Side-chain edits in a minibinder against a Psittacicella gerlachiana surface protein

The target was a surface protein from Psittacicella gerlachiana, possibly a single domain of it. Its binding site lay across loops rich in aromatic side chains, interspersed with lysines and glutamines.

Target sequence: MVATFAFTTFNGNLSRWDVSKVTNMSYMFFYAQKFNGYIKKWNVANVTNMEGMFKYALSFNVDIGKWDVSNVTNMKHMFAFAQSFNRNLNKWNVSQVTNMQGTFFYACAFNGNVSTWDVSKVTNMSGMFKKVPTLEVI

Starting binder, a helical protein of 63 residues: MSYYEEIMANPEDKKLFNFTTKKLKDAKTPQELHIVQKKLSKSYNDDQKEILDYIIYLFLRKL

Predicted complex (target, then binder):
Amino acid sequence: MVATFAFTTFNGNLSRWDVSKVTNMSYMFFYAQKFNGYIKKWNVANVTNMEGMFKYALSFNVDIGKWDVSNVTNMKHMFAFAQSFNRNLNKWNVSQVTNMQGTFFYACAFNGNVSTWDVSKVTNMSGMFKKVPTLEVI
Amino acid sequence: MSYYEEIMANPEDKKLFNFTTKKLKDAKTPQELHIVQKKLSKSYNDDQKEILDYIIYLFLRKL
């Protein structure tokens, strides 16, 4: 479902969408400036690519902390410029991720817990927390 | 120091910022911004793409 809601002004309830067979969610809410719809209960367990999924999603702040992201390998720019996103992600299993370039780049509200993350397979973290006020010390 | 201040303190980044802003000034919609972003990205390296992405964000705030 690459870029399915890119540039959308839609902000409705998507909780009943069956995404359980989706493997690629790259750019799904790219430029979705007003989107903050209910996707908390989505089954994302088969997803491998979340690159740019919420890039420029300026209003997005849904608690996706219980998503099964254990098969994701690419989180490049996933929350880049997600200006409102501030949820704990400490339960995410990110052990298969290889690309975290700019994952939270300019995500100015983000102060979520990621201290549990196993990033041992990550080969690119450049700009991951760049311009995140609470995390720029890294 | 803000990202804008970092960009302006580097002569090459400042030149890129001004050039990129000029290419985007007529875009009226997020879709038009993205069309220009795709064109410019073809010739920008990773550091230049970060500056481009920041400038896109600045324009989005004004729409």

All structures and changes in binding described here were computed, and none was observed in an experiment. Each variant was compared with the baseline, the best design up to that point. Edits always refer to binder residues.

The first variant changed Asp46 to Tyr and Asp53 to Phe, and the calculation strongly disfavored it. Asp46 had only grazed target Gln101, but Asp53 had formed a salt bridge with target Lys55, made a backbone hydrogen bond with target Tyr56 and rested against target Phe81. No reliable binding arrangement emerged, perhaps because phenylalanine could not pair with the lysine's charge.

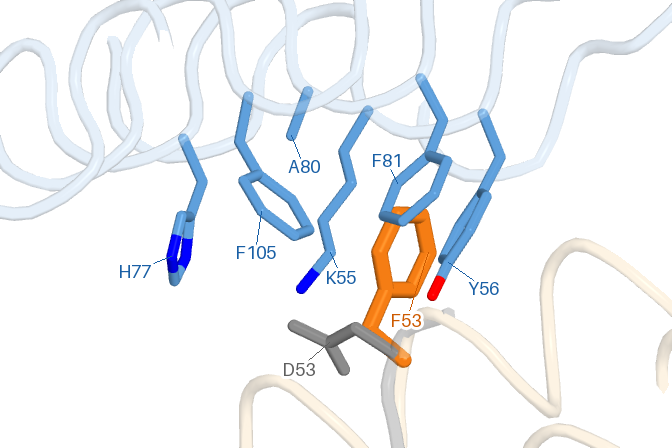
Asp53 to Phe, overlaid on the baseline pose near target Lys55, Tyr56 and Phe81, with the old side chain gray, the new one orange and target residues blue. Dashes in these pictures mark polar contacts in a single prediction; the text counts only contacts that most of the models share.

His34 to Tyr with Ile56 to Pro was predicted to be harmful. His34 had nestled among target Phe7, Phe30 and Tyr31, and Ile56 against target Tyr31 and Tyr56, but the variant could not be placed with confidence. Proline lacks the amide hydrogen needed within a helix and may have distorted the binder's fourth helix.

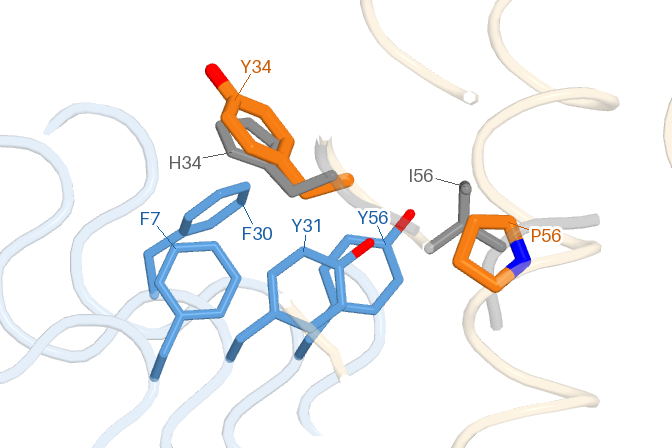
His34 to Tyr and Ile56 to Pro, with target Phe7, Phe30, Tyr31 and Tyr56.

Changing Gln31 to Met and Glu50 to Ile was expected to reduce affinity. Methionine kept the contact with target Phe7 and isoleucine that with target Phe105, but the salt bridge from Glu50 to target Lys130 disappeared, a plausible cause. Binder Tyr3 also lost target Phe105, while binder Leu60 gained target Gln33.

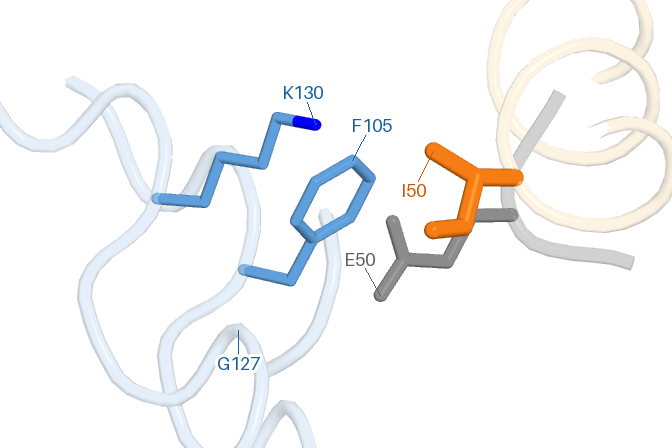
Glu50 to Ile beside target Phe105 and Lys130.

The calculation heavily disfavored the next pair, His34 to Arg and Asp53 to Gly, and left its position on the target uncertain. Arginine put a flexible, charged chain where a ring had met the target's aromatics. Glycine removed the partner of target Lys55 and tends to loosen helices. Either edit could have been responsible.

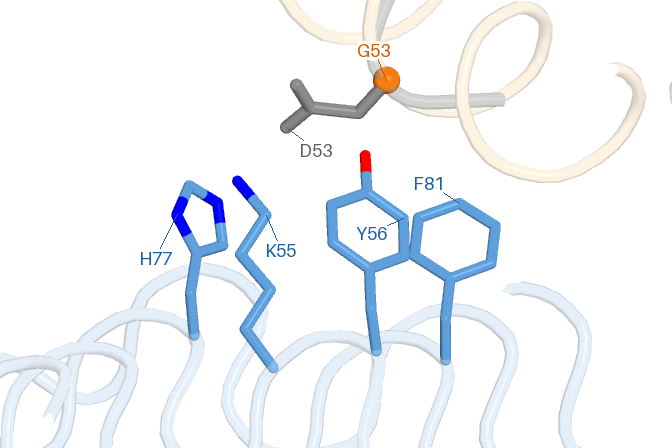
Asp53 to Gly, overlaid on the baseline pose near target Lys55, Tyr56 and Phe81.

Pro30 to Phe together with Tyr57 to Lys was predicted to be very harmful, with no dependable complex. Pro30 had touched target Phe7 and Tyr31, where a large ring might not fit. Tyr57 had covered target Leu58, Phe81, Gln83 and Tyr106 and hydrogen-bonded to Gln83, a broad footprint that a slender lysine was unlikely to reproduce.

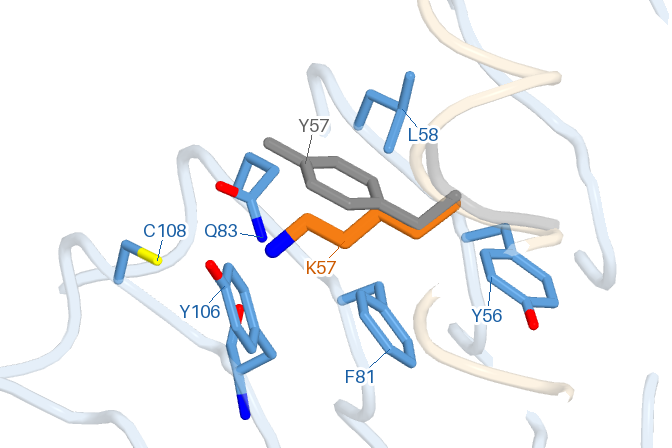
Tyr57 to Lys, overlaid on the baseline pose near target Leu58, Phe81, Gln83 and Tyr106.

A variant with Gln31 to Glu and Asp53 to Ser was expected to reduce affinity sharply. Its docking was unresolved. Glutamate brought a charge to the position beside target Phe7, while serine, though polar, was short and uncharged and could not replace the salt bridge to target Lys55.

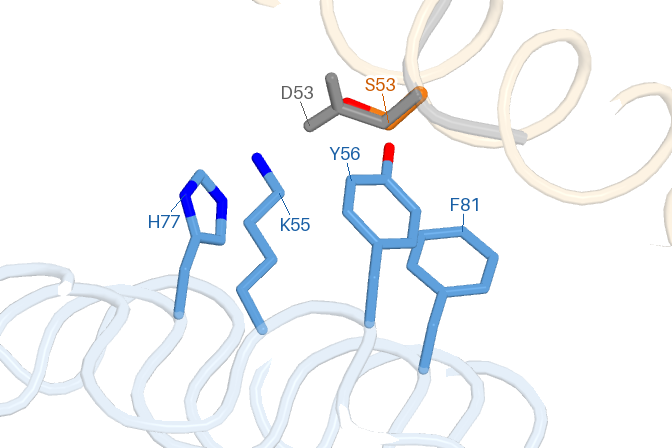
Asp53 to Ser, overlaid on the baseline pose near target Lys55, Tyr56 and Phe81.

Ser2 to Arg and His34 to Phe were together predicted to be harmless, though no improvement. Ser2 had only brushed target Lys131, and arginine made no lasting contact. Phenylalanine met target Phe7, Phe30 and Tyr31 just as histidine had, suggesting that this patch did not need histidine's nitrogens. The baseline stayed unchanged.

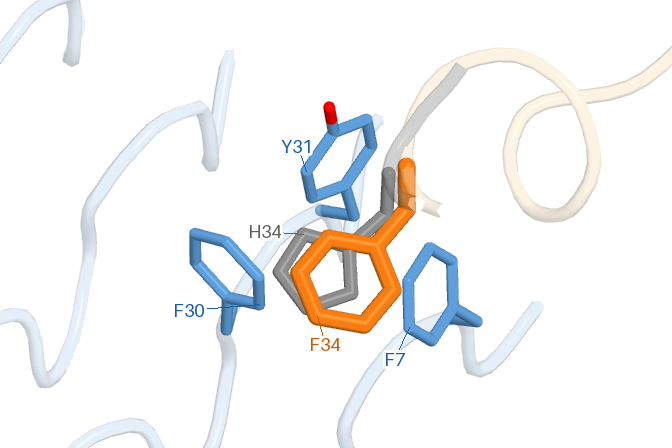
His34 to Phe among target Phe7, Phe30 and Tyr31.

Leu33 to Met combined with Tyr57 to Thr was disfavored by the calculation. Position 33 remained at the fringe of target Tyr31. Threonine retained target Leu58, Phe81 and Gln83 and added target Tyr56, but gave up target Tyr106 and the hydrogen bond to Gln83, which binder Arg61 now supplied. Binder Asp53 lost its salt bridge and exchanged its backbone hydrogen bond with target Tyr56 for a different one, and binder Tyr3 lost target Phe105. The smaller side chain may have let the whole interface shift.

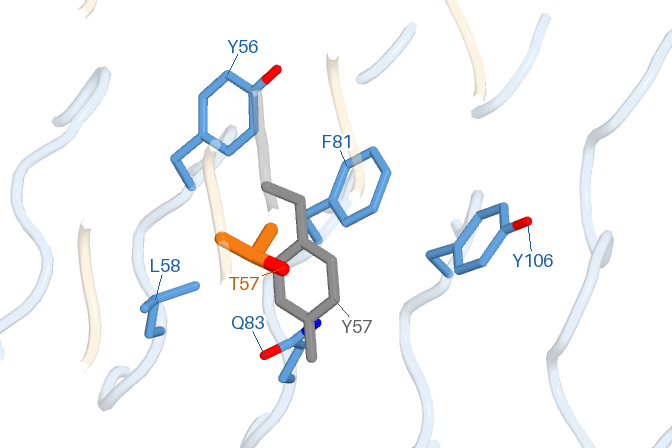
Tyr57 to Thr with target Tyr56, Leu58, Phe81, Gln83 and Tyr106.

When Tyr57 to Thr was paired with Leu60 to Tyr, a large drop in affinity was expected. Leu60 had lain against target Tyr31 and Tyr56. Since threonine had still allowed a defined complex in the previous variant and this one gave none, the bulkier residue at 60 probably added to the damage.

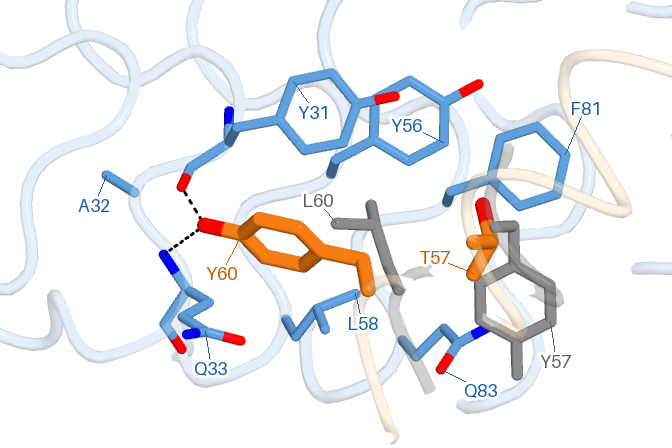
Tyr57 to Thr and Leu60 to Tyr, with target Tyr31, Tyr56, Leu58, Phe81 and Gln83.

The calculation was indifferent to Pro30 to Val with Ile56 to Val, and neither edit was kept. Val30 still touched target Phe7 and Tyr31, and Val56 target Tyr31 and Tyr56, so compact nonpolar residues seemed adequate at both positions. Binder Met1 gained a backbone hydrogen bond with target Lys131, while binder Gln31 slipped off target Phe7.

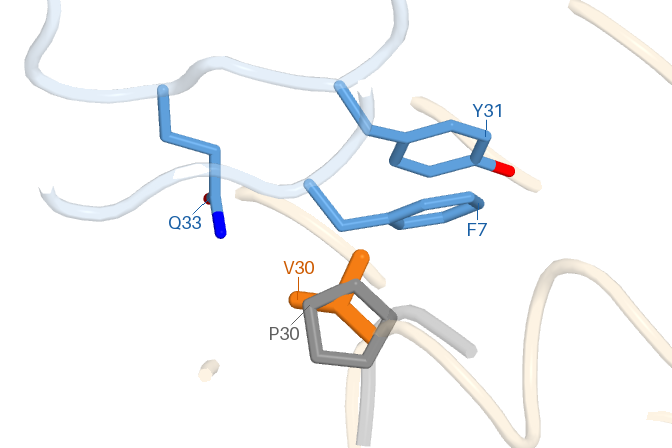
Pro30 to Val near target Phe7, Tyr31 and Gln33.

Replacing Gln31 with Phe and Gln37 with Leu was strongly disfavored by the calculation, which found no convincing fit. Gln37 had hydrogen-bonded to target Tyr31 and Tyr56, which a leucine side chain cannot do. Even an aromatic surface has polar groups to satisfy, although crowding of target Phe7 by the new ring may also have mattered.

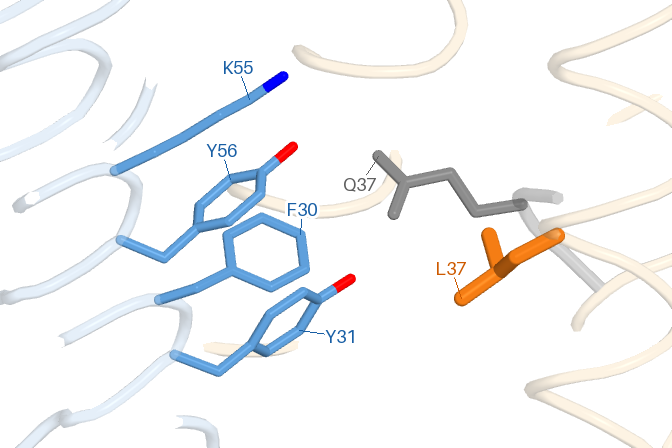
Gln37 to Leu, overlaid on the baseline pose near target Tyr31 and Tyr56.

Asp53 to Asn with Leu60 to Asn was predicted to do severe harm, and the binding arrangement was again uncertain. Asn53 kept aspartate's shape without its charge, pointing to the pairing with target Lys55. However, Asn60 also replaced a hydrophobic contact with the target's tyrosines by a short polar group, so the effects could not be separated.

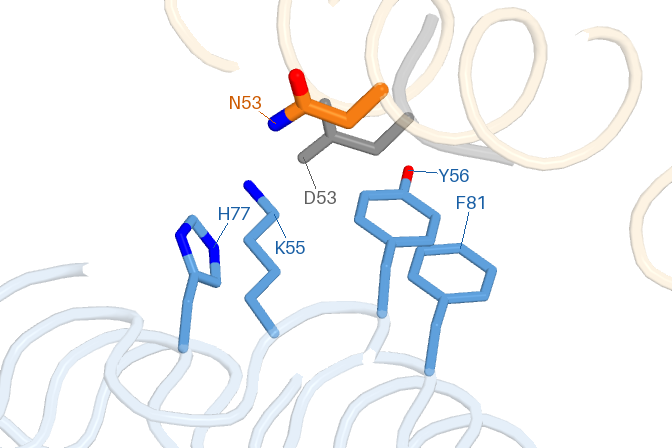
Asp53 to Asn beside target Lys55, Tyr56 and Phe81.

Affinity was expected to fall steeply with Glu50 to Arg and Ile56 to Leu, which yielded no trustworthy complex. Arginine reversed the charge facing target Lys130, probably turning attraction into repulsion. Leucine was the milder edit, though its different branching might have fitted target Tyr31 and Tyr56 less well.

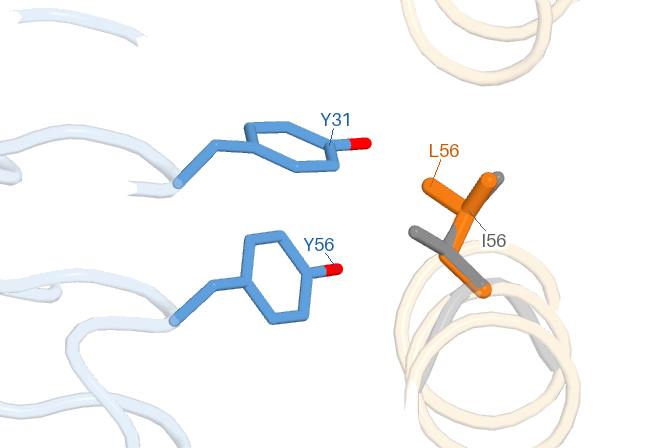
Ile56 to Leu, overlaid on the baseline pose near target Tyr31 and Tyr56.

Tyr3 to Trp with His34 to Tyr was favored by the calculation and became the baseline. Tryptophan kept target Phe105, Tyr106 and Lys131 while releasing Lys130, and its larger ring may have covered the aromatics better. Tyr34 retained target Phe7, Phe30 and Tyr31, and binder Leu60 reached target Gln33. The acceptance of Tyr34 here implicated proline in the second variant's decline.

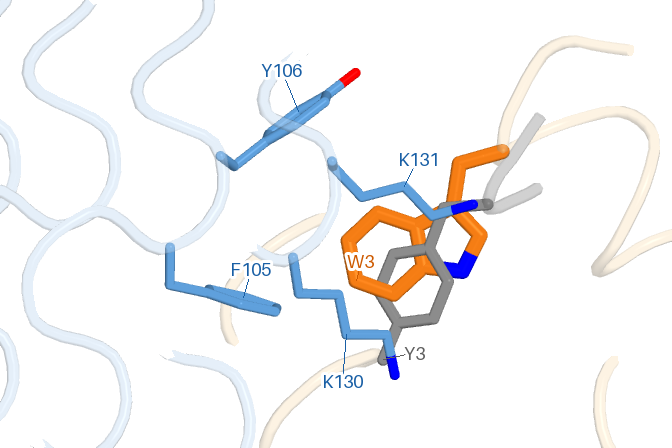
Tyr3 to Trp with target Phe105, Tyr106, Lys130 and Lys131.

Thr20 to Ile with the reversal Tyr34 to His was predicted to be neutral, so the baseline kept Thr20 and Tyr34. Position 20 had no steady contact in either form, histidine touched the same target rings as tyrosine, and binder Tyr57 added target Tyr56. This suggested that Trp3 had supplied most of the preceding gain.

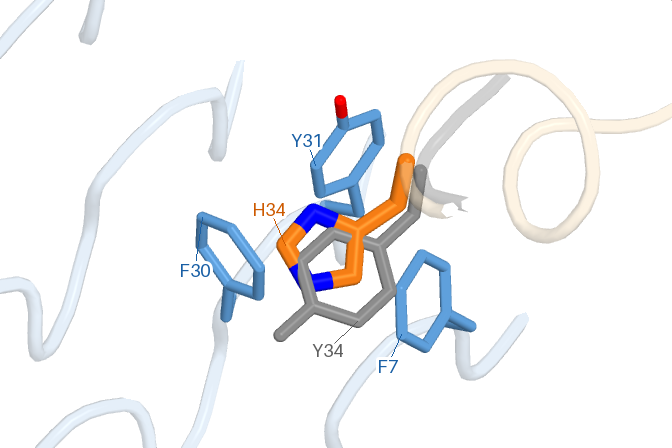
Tyr34 to His among target Phe7, Phe30 and Tyr31.

Glu32 to Asp and Asp46 to Glu were together expected to enhance affinity, and both were carried forward. Position 32 stayed clear of the target. Asp46 had no lasting contact in the baseline, whereas glutamate, one methylene longer, hydrogen-bonded to target Gln101, making extra reach the likeliest explanation. Binder Tyr57 also gained target Tyr56, and binder Leu60 gained target Leu58.

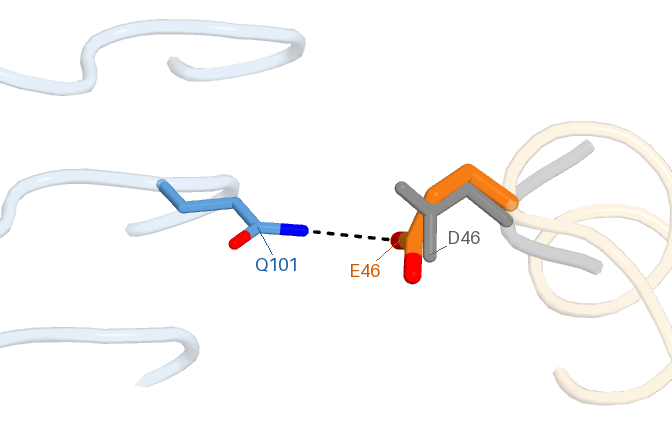
Asp46 to Glu beside target Gln101.

The combination of Ile56 to Val and Arg61 to Lys was predicted to be helpful and became the new baseline. Valine preserved the contacts with target Tyr31 and Tyr56. Arg61 had skimmed target Leu58, and lysine lightly touched both Leu58 and Gln83. These small differences did not explain the gain, and Val56 had earlier been part of a neutral pair.

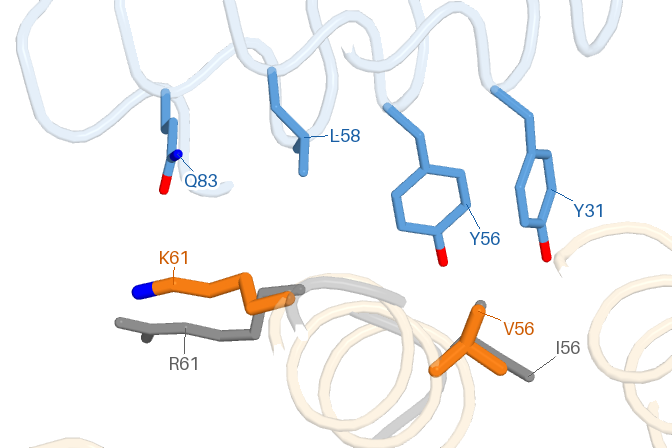
Ile56 to Val and Arg61 to Lys, with target Tyr31, Tyr56, Leu58 and Gln83.

Tyr34 to Met with Tyr54 to Gly was strongly disfavored by the calculation, and no clear bound position remained. Methionine removed the ring facing target Phe7, Phe30 and Tyr31. Glycine removed the one against target Phe81 and Tyr106 and may also have weakened the fourth helix.

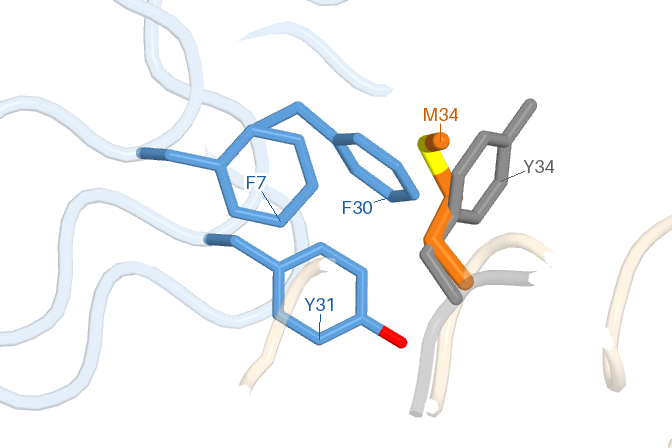
Tyr34 to Met, with target Phe7, Phe30 and Tyr31.

The best design overall carried Trp3, Asp32, Tyr34, Glu46, Val56 and Lys61. It was expected to enhance affinity greatly over the starting binder, and its interface was modelled with confidence.

Final sequence: MSWYEEIMANPEDKKLFNFTTKKLKDAKTPQDLYIVQKKLSKSYNEDQKEILDYIVYLFLKKL

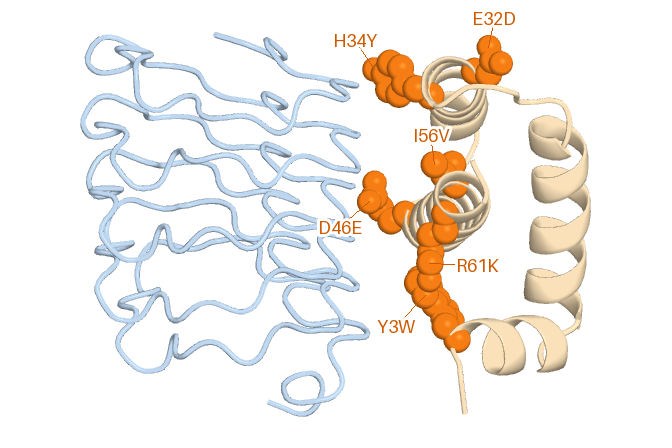
The whole final complex, with the target pale blue, the binder pale orange and side chains that differ from the start as orange spheres.

For this target, the predictions favored aromatic rings against its aromatic loops: tryptophan at binder position 3 against target Phe105 and Tyr106, tyrosine, histidine or phenylalanine at 34 against target Phe7, Phe30 and Tyr31, and tyrosines at 54 and 57 over target Phe81 and Tyr106. Moderate or small nonpolar residues suited the positions around target Tyr31, with proline or valine at 30, valine or isoleucine at 56 and leucine at 60. In the favored design, binder Glu6, Glu50 and Asp53 paired with target Lys131, Lys130 and Lys55, respectively, while binder Gln37 hydrogen-bonded to the target's tyrosines and Glu46 reached target Gln101.

The predictions argued against removing the negative charge at 50 or 53, losing the rings at 34, 54 or 57, making 37 nonpolar, putting a bulky or polar residue at 60, and placing proline or glycine within the fourth helix. Because edits came in pairs, these preferences remained inferences, best supported where different variants agreed, as at positions 50, 53 and 57.